Shaping a minibinder against a cyanobacterial sulfiredoxin

A lone methionine stood out among the alanines of a helical patch on sulfiredoxin from Cyanobacteriota, the target of this study. A serine, a leucine, a glutamate and an arginine completed the site.

The target sequence was: MHEAVLPLAAIRRPLQRALDEAKLAALMASIAAEGQREPIDVLEVDGQFWGFNGCHRVTAHERLGLTSIRARVRRANRAVLRMHLR

The starting minibinder, 94 residues long, was: SKEEERQELIRIINMHIVVIRRVMKGRISVKALVQIIKALIKVLKKVKSKKAKKLVKKIEKILKKIEKKGKKVSKKDLQKLINALKEFRSYLEQ

Here is the predicted structure of the unmutated complex.
Amino acid sequence: MHEAVLPLAAIRRPLQRALDEAKLAALMASIAAEGQREPIDVLEVDGQFWGFNGCHRVTAHERLGLTSIRARVRRANRAVLRMHLR
Amino acid sequence: SKEEERQELIRIINMHIVVIRRVMKGRISVKALVQIIKALIKVLKKVKSKKAKKLVKKIEKILKKIEKKGKKVSKKDLQKLINALKEFRSYLEQ
């Protein structure tokens, strides 16, 4: 497991979650003022990146016009990926 | 609780004042600021009072001017935004 700065476009995010507007506003302000504090978690499976958490952090980066995000990358196999997709 | 929600909103406003000051120092772009304040406005609109709605409209008007000026925005324009946010904060603190 390692940290990396990944292009947002490279991260597959198959799950949709409701956003908390207050949390999003605070994160956007925090990221703009101080940078990203916590990396998101990403699985690397067969050369592809899959994100299942960090929806507020990803959305905040997108709305700020940022194209990359800090991620904690963990190599996984298709069985592990399948468990997250359920 | 209502008191916890109010205190959280005050904290969020304070964070945005910090962001505006960083824009004044050239550390954050005006384009980013516009998006950040738009997100804040969505949160402030949840306060359902005649006074809060009036203050939100004031903030929106100032933000539209900032957006139109872009990189030509002055520190005075940004200070007006700070002052409007302080006015909202004062309303919450009464």

Each round applied one or more swaps to the best design so far, always on the binder. All structures and outcomes described here were predicted by computation, and none was checked in the laboratory.

The first round put tyrosine in place of Glu8, a first-helix residue that grazed the target's Ala22. The variant scored far below the starting design. The ring did rest against Ala22, so the contacts left the loss unexplained.

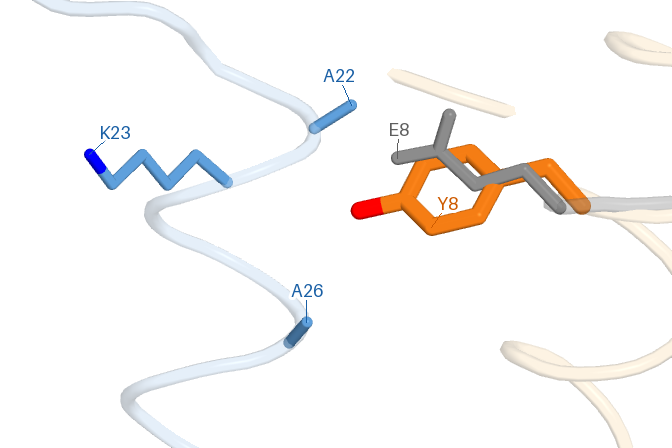
Tyrosine in place of Glu8 near target Ala22, Lys23 and Ala26, with the old side chain gray, the new one orange and target residues blue. In every panel, a dashed line is a polar contact in that particular model; the description keeps to bonds found in a majority of the models.

Next came leucine in place of Ile36, which reached from the second helix to the target's Met28, Ala29 and Leu64. This was expected to be a much weaker binder. Leucine kept the same partners, suggesting that shape, perhaps branching close to the backbone, mattered beyond hydrophobicity.

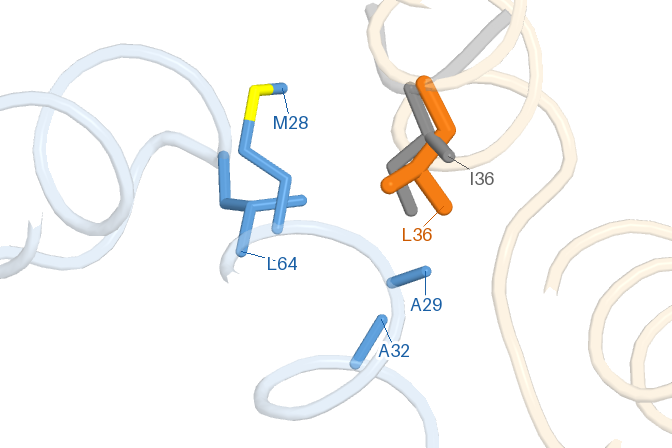
Leucine in place of Ile36, with target Met28, Ala29, Ala32 and Leu64.

The third round tried valine in place of Glu8, at the fringe of the target's Ala22. It scored below the start. Valine made no lasting contact, and may have suited an exposed helix less well than glutamate.

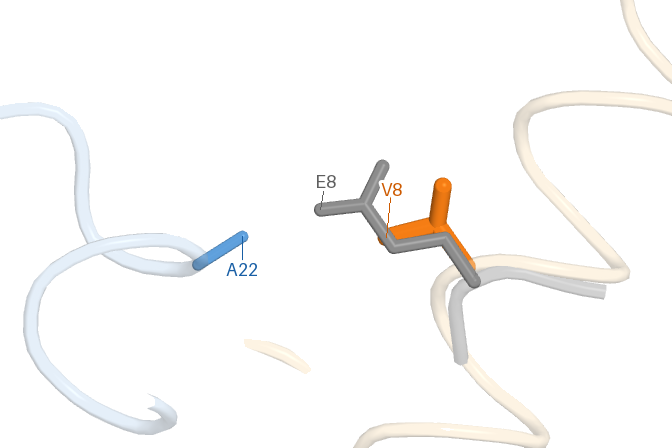
Valine in place of Glu8, beside target Ala22.

Round four combined valine in place of Ile12, valine in place of Ile36 and isoleucine in place of Leu40. On the target, the first old residue covered Ala22, the second met Met28, Ala29 and Leu64, and the third brushed Ala25. A weaker binder was predicted. Val12 only skimmed target Ala26, Val36 lost Leu64, and Ile40 stayed marginal. Less buried surface was a plausible cause, though no single swap could be blamed.

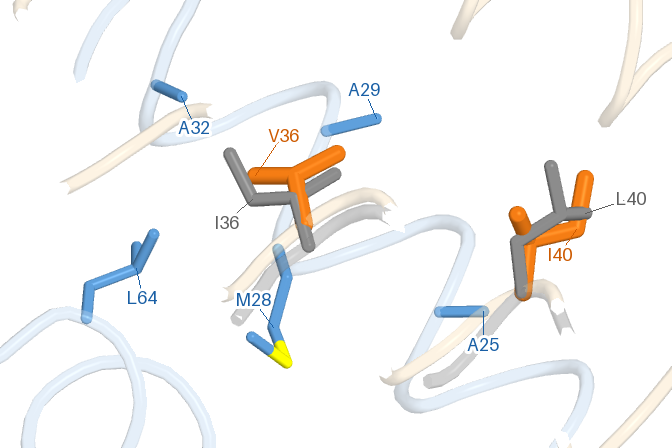
Valine in place of Ile36 and isoleucine in place of Leu40, with target Ala25, Met28, Ala29 and Leu64.

The fifth round introduced tyrosine in place of Ile12, glycine in place of Met15 and isoleucine in place of Leu40. Ile12 had lain on target Ala22, Met15 across Ala26, Ala29 and Ser30, and Leu40 just within reach of Ala25. The design fell far below the start. The binder now sat differently: Tyr12 met target Val5 and Pro7 and hydrogen-bonded to Ser68, while Gly15 made only faint contacts and Ile40 no steady ones. Removing the methionine side chain may have helped undo the original fit.

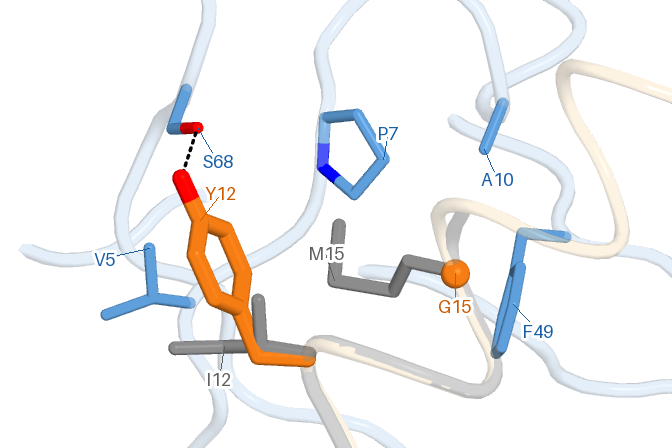
Tyrosine in place of Ile12 and glycine in place of Met15, with the old binder overlaid on the new pose near target Val5, Pro7 and Ser68.

Round six placed tyrosine in place of the binder's Ala32, phenylalanine in place of Ala39 and tyrosine in place of Lys42. These had respectively grazed target Leu64, nestled against Ala25 and Met28, and stood near the similarly charged Arg63. Much weaker binding was expected. No reliable arrangement of the complex emerged, possibly because three rings crowded a closely fitting helix.

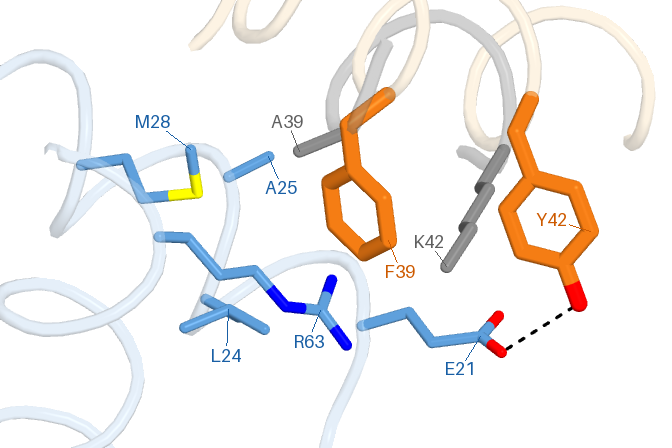
Phenylalanine in place of Ala39 and tyrosine in place of Lys42, with target Glu21, Ala25, Met28 and Arg63.

Isoleucine in place of Val43 followed, at a second-helix position resting on the target's Glu21 and Ala22. It scored far below the start. The binder could not be placed with confidence, hinting that there was little room for even one more carbon.

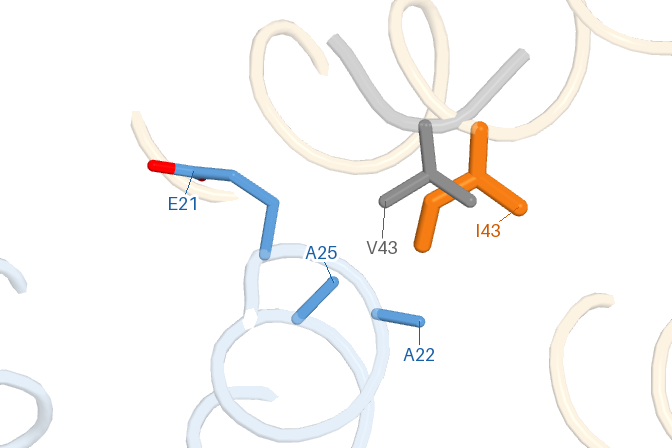
Isoleucine in place of Val43, with target Glu21, Ala22 and Ala25.

Round eight tested isoleucine in place of Arg22, which leaned on the target's Ala33 and hydrogen-bonded to its backbone. The prediction was for a far weaker binder. Its position became uncertain, plausibly because an isoleucine side chain cannot donate that bond.

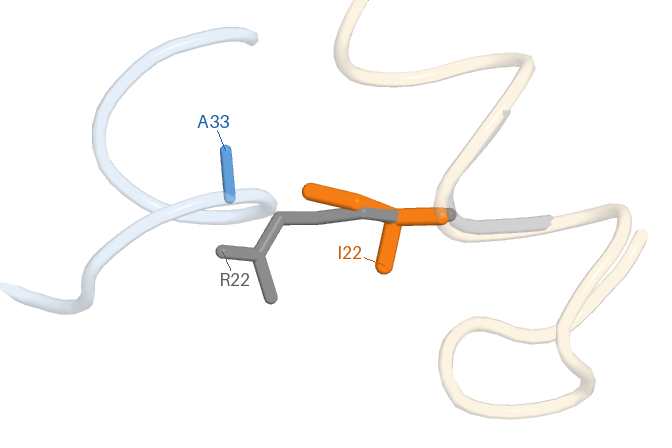
Isoleucine in place of Arg22, overlaid on the earlier pose beside target Ala33.

The ninth round brought valine in place of Arg22, glutamate in place of Gln35 and glutamate in place of Ile36. Arg22 had held target Ala33, Gln35 had brushed Met28 and Arg63, and Ile36 had covered Met28, Ala29 and Leu64. The combination scored far below the start, with no dependable binding geometry. Losing the hydrogen bond and pressing a charge onto nonpolar surface could both have contributed.

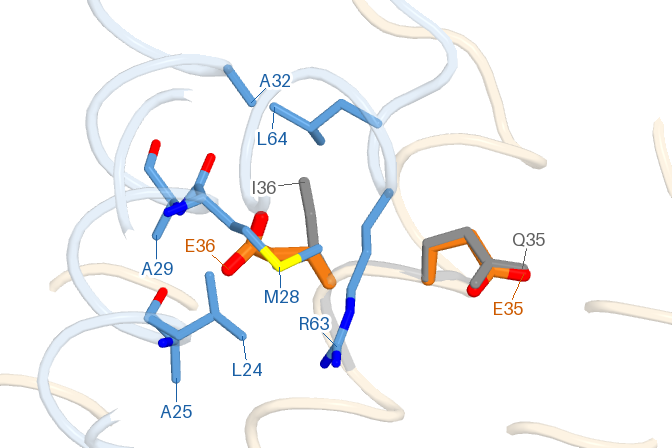
Glutamates in place of Gln35 and Ile36, overlaid on the earlier pose with target Met28, Ala29, Arg63 and Leu64.

Round ten put phenylalanine in place of Leu40, which scarcely reached the target's Ala25. This variant was expected to bind much more weakly. The ring gained nothing, while the binder's Ile12, Met15 and His16 lost their packing on target Ala22, Ala26 and Ala25, respectively. Its bulk may have displaced the first helix.

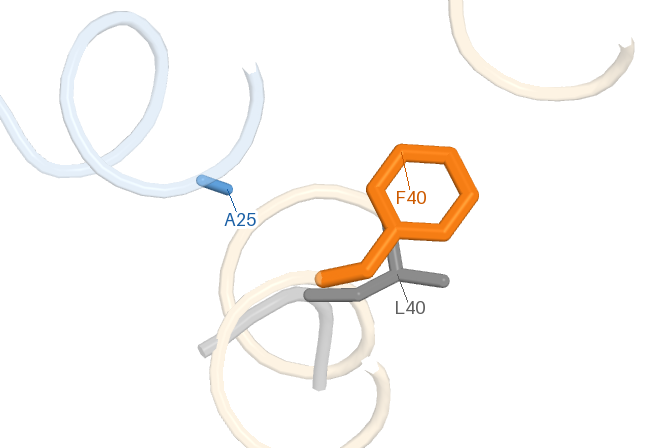
Phenylalanine in place of Leu40, beside target Ala25.

The eleventh round tried proline in place of Gln35, lightly in contact with the target's Met28 and Arg63. It scored above the start and became the best design so far. Proline touched the same residues just as lightly, so contacts did not explain the gain; its ring may have steadied the local backbone.

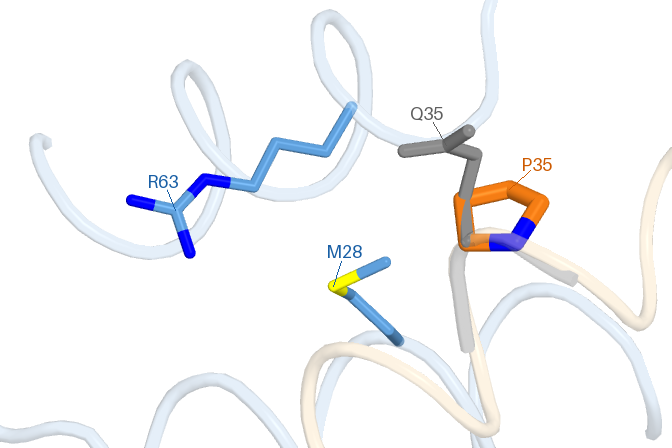
Proline in place of Gln35, with target Met28 and Arg63.

With Pro35 carried forward, round twelve added alanine in place of Val73, a loop residue without stable target contact. The variant scored about level and was not kept. Alanine likewise stayed clear of the target, which probably explained the indifference.

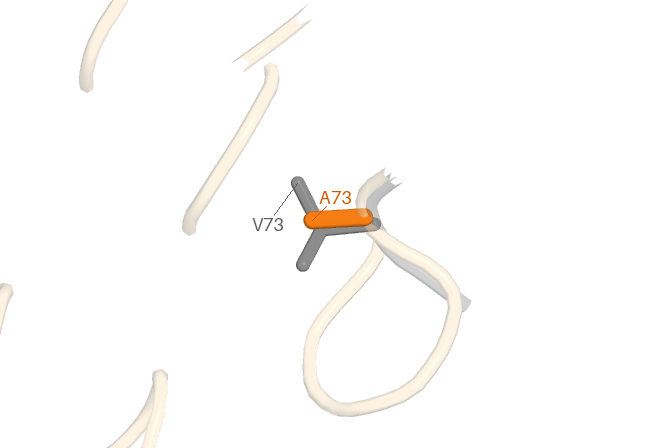
Alanine in place of Val73, with no target residue near enough to draw.

Round thirteen joined valine in place of Ile28, histidine in place of Lys42 and isoleucine in place of Val43. The loop residue Ile28 had rested on target Ala32, Lys42 had been near Arg63, and Val43 had met Glu21 and Ala22. The result scored far below the best design so far. No convincing complex was modelled; Ile43, already damaging alone, may have been enough to cause this.

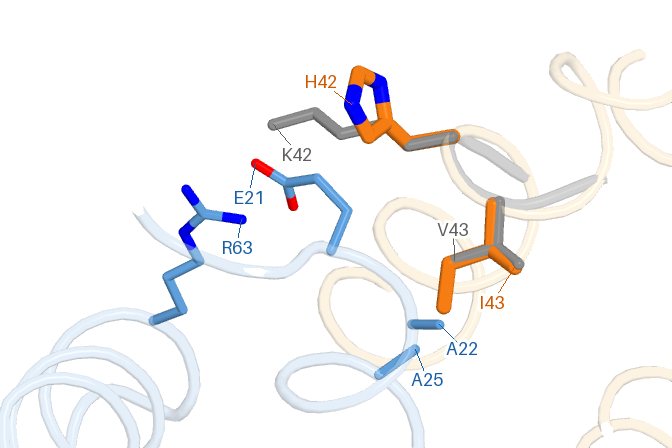
Histidine in place of Lys42 and isoleucine in place of Val43, overlaid on the earlier pose with target Glu21, Ala22 and Arg63.

Next was valine in place of His16, which lay against the target's Ala25 and Ala29. A stronger binder was predicted, and the swap was retained alongside Pro35. Valine only grazed Ala29, and the binder's Ile28 loosened from target Ala32. Reduced contact did not itself explain the gain, but removing a bulky polar ring from an alanine surface may have eased the fit.

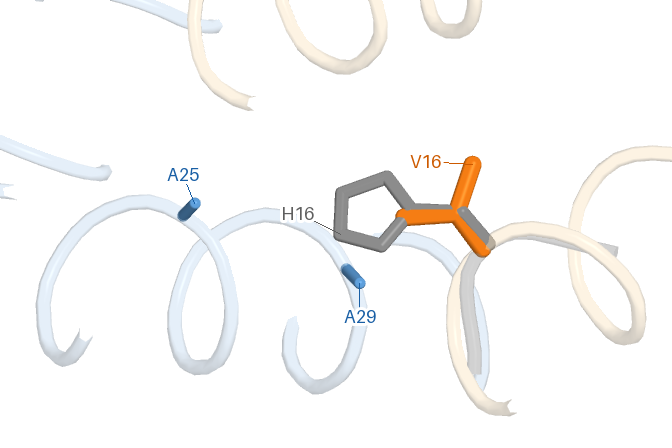
Valine in place of His16, with target Ala25 and Ala29.

Round fifteen repeated alanine in place of Val73, still out of steady contact in the updated design. Predicted binding was essentially unchanged, and valine stayed. Again alanine found no partner on the target.

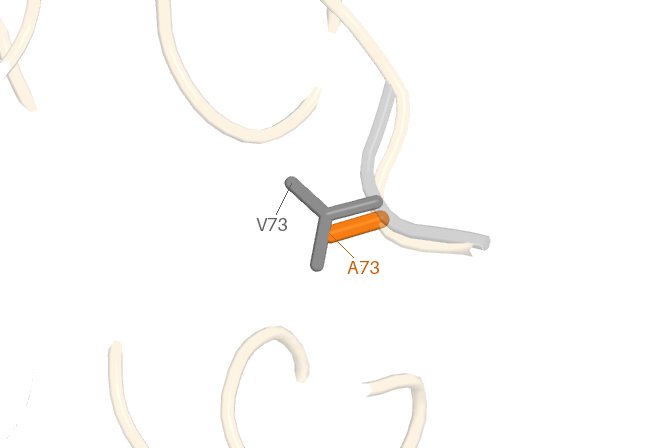
Alanine in place of Val73 in the binder's loop, with no target residue in range.

Round sixteen put tyrosine in place of Pro35, which skimmed the target's Met28, Arg63 and Leu64. It scored far below the best design so far. The binder's placement became unreliable, perhaps through added bulk, the loss of proline's backbone constraint, or both.

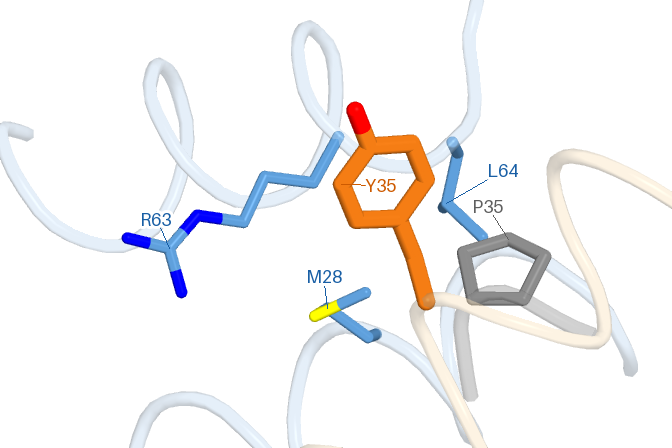
Tyrosine in place of Pro35, with target Met28, Arg63 and Leu64.

Then came phenylalanine in place of Met15, whose side chain spanned the target's Ala26, Ala29 and Ser30. This was expected to be a much weaker binder. The ring kept Ala29 and Ser30 but lost Ala26, suggesting that flexible methionine followed the helical surface better.

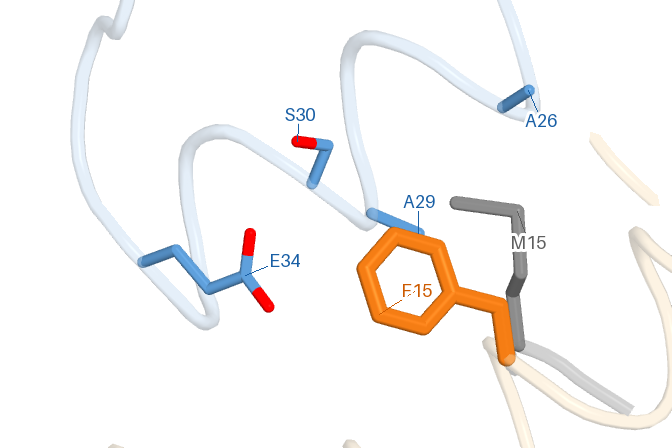
Phenylalanine in place of Met15, with target Ala26, Ala29, Ser30 and Glu34.

Round eighteen combined leucine in place of Val19, alanine in place of Leu40 and threonine in place of Lys42. Val19 had sat on target Ala29 and Leu40 had brushed Ala25, while Lys42, though still near Arg63, by now lay against Glu21 in a salt bridge. The variant scored far below the best design so far. Leu19 and Ala40 kept the old contacts, but Thr42 met Glu21 without the bridge, and Met15 lost target Ser30. The missing charge pair was a possible cause, although it was not isolated.

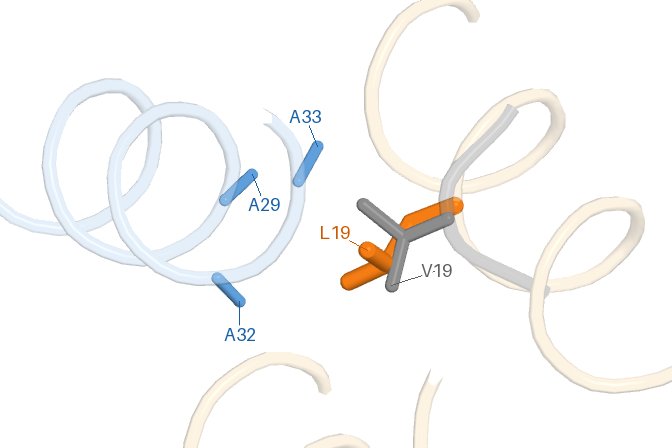
Leucine in place of Val19, with target Ala29, Ala32 and Ala33.

Round nineteen introduced threonine in place of Ile28, valine in place of Ile36 and glutamate in place of Asp77. Ile28 had only grazed target Ala32 and Ala33, Ile36 had covered Met28, Ala29 and Leu64, and Asp77, on the fourth helix, had no regular partner. The design scored above the best so far, and all three swaps were kept. Thr28 hydrogen-bonded to the backbone of target Ala32, against which the binder's Val19 now also packed. Val36 held target Met28 and Ala29 but not Leu64, and Glu77 stayed off the interface. The new bond was a plausible source of the gain, but the swaps were not tested separately.

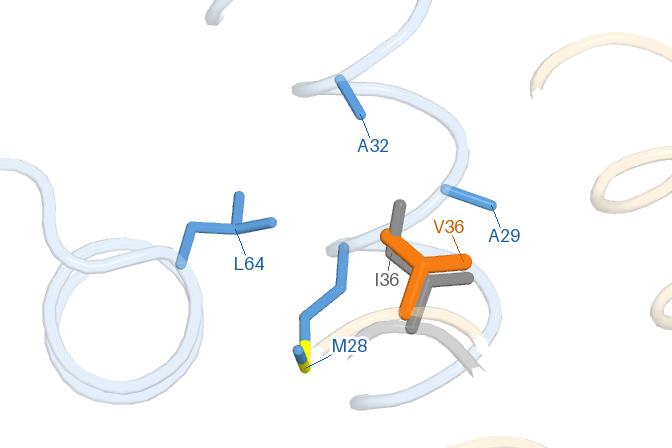
Valine in place of Ile36, with target Met28, Ala29, Ala32 and Leu64.

That design was the best overall, carrying Val16, Thr28, Pro35, Val36 and Glu77. It scored far above the start, and its interface was predicted with confidence.

Its sequence was: SKEEERQELIRIINMVIVVIRRVMKGRTSVKALVPVIKALIKVLKKVKSKKAKKLVKKIEKILKKIEKKGKKVSKKELQKLINALKEFRSYLEQ

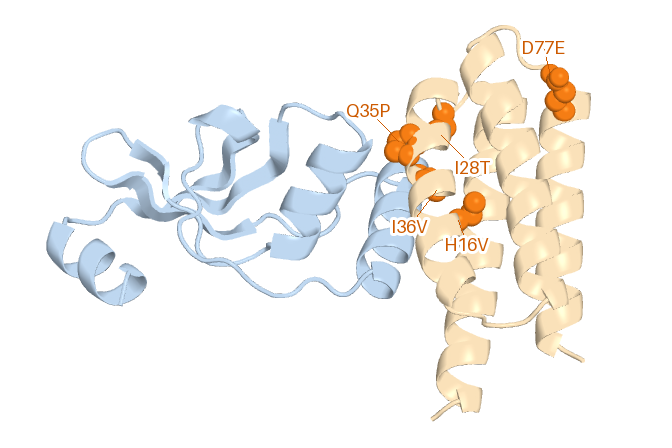
The whole final complex, with the target pale blue, the binder pale orange and the side chains that differ from the start as orange spheres.

Taken together, the predictions favored modestly sized nonpolar side chains against this alanine-rich surface. From the binder's first helix, Ile12 covered target Ala22, flexible Met15 spanned Ala26, Ala29 and Ser30, and Val19 met Ala29 and Ala32, with valine preferred to histidine at position 16. From the second, Pro35 met target Leu64, the beta-branched Val36 and small Ala39 flanked Met28, and Val43 fitted against Glu21 and Ala22. Polar groups secured the edges, where the binder's Arg22 and Thr28 bonded to the target backbone at Ala33 and Ala32, and its Lys42 paired with Glu21.

The predictions disfavored new aromatic rings wherever they were tried, as well as seemingly mild changes such as leucine at binder position 36 or isoleucine at 43. Designs that gave up Arg22 or Lys42, or put a charge at position 36, also scored poorly, although the changes at 42 and the charge at 36 were seen only alongside other swaps. The favored binder offered a compact hydrophobic face, held at its rim by hydrogen bonds and a salt bridge.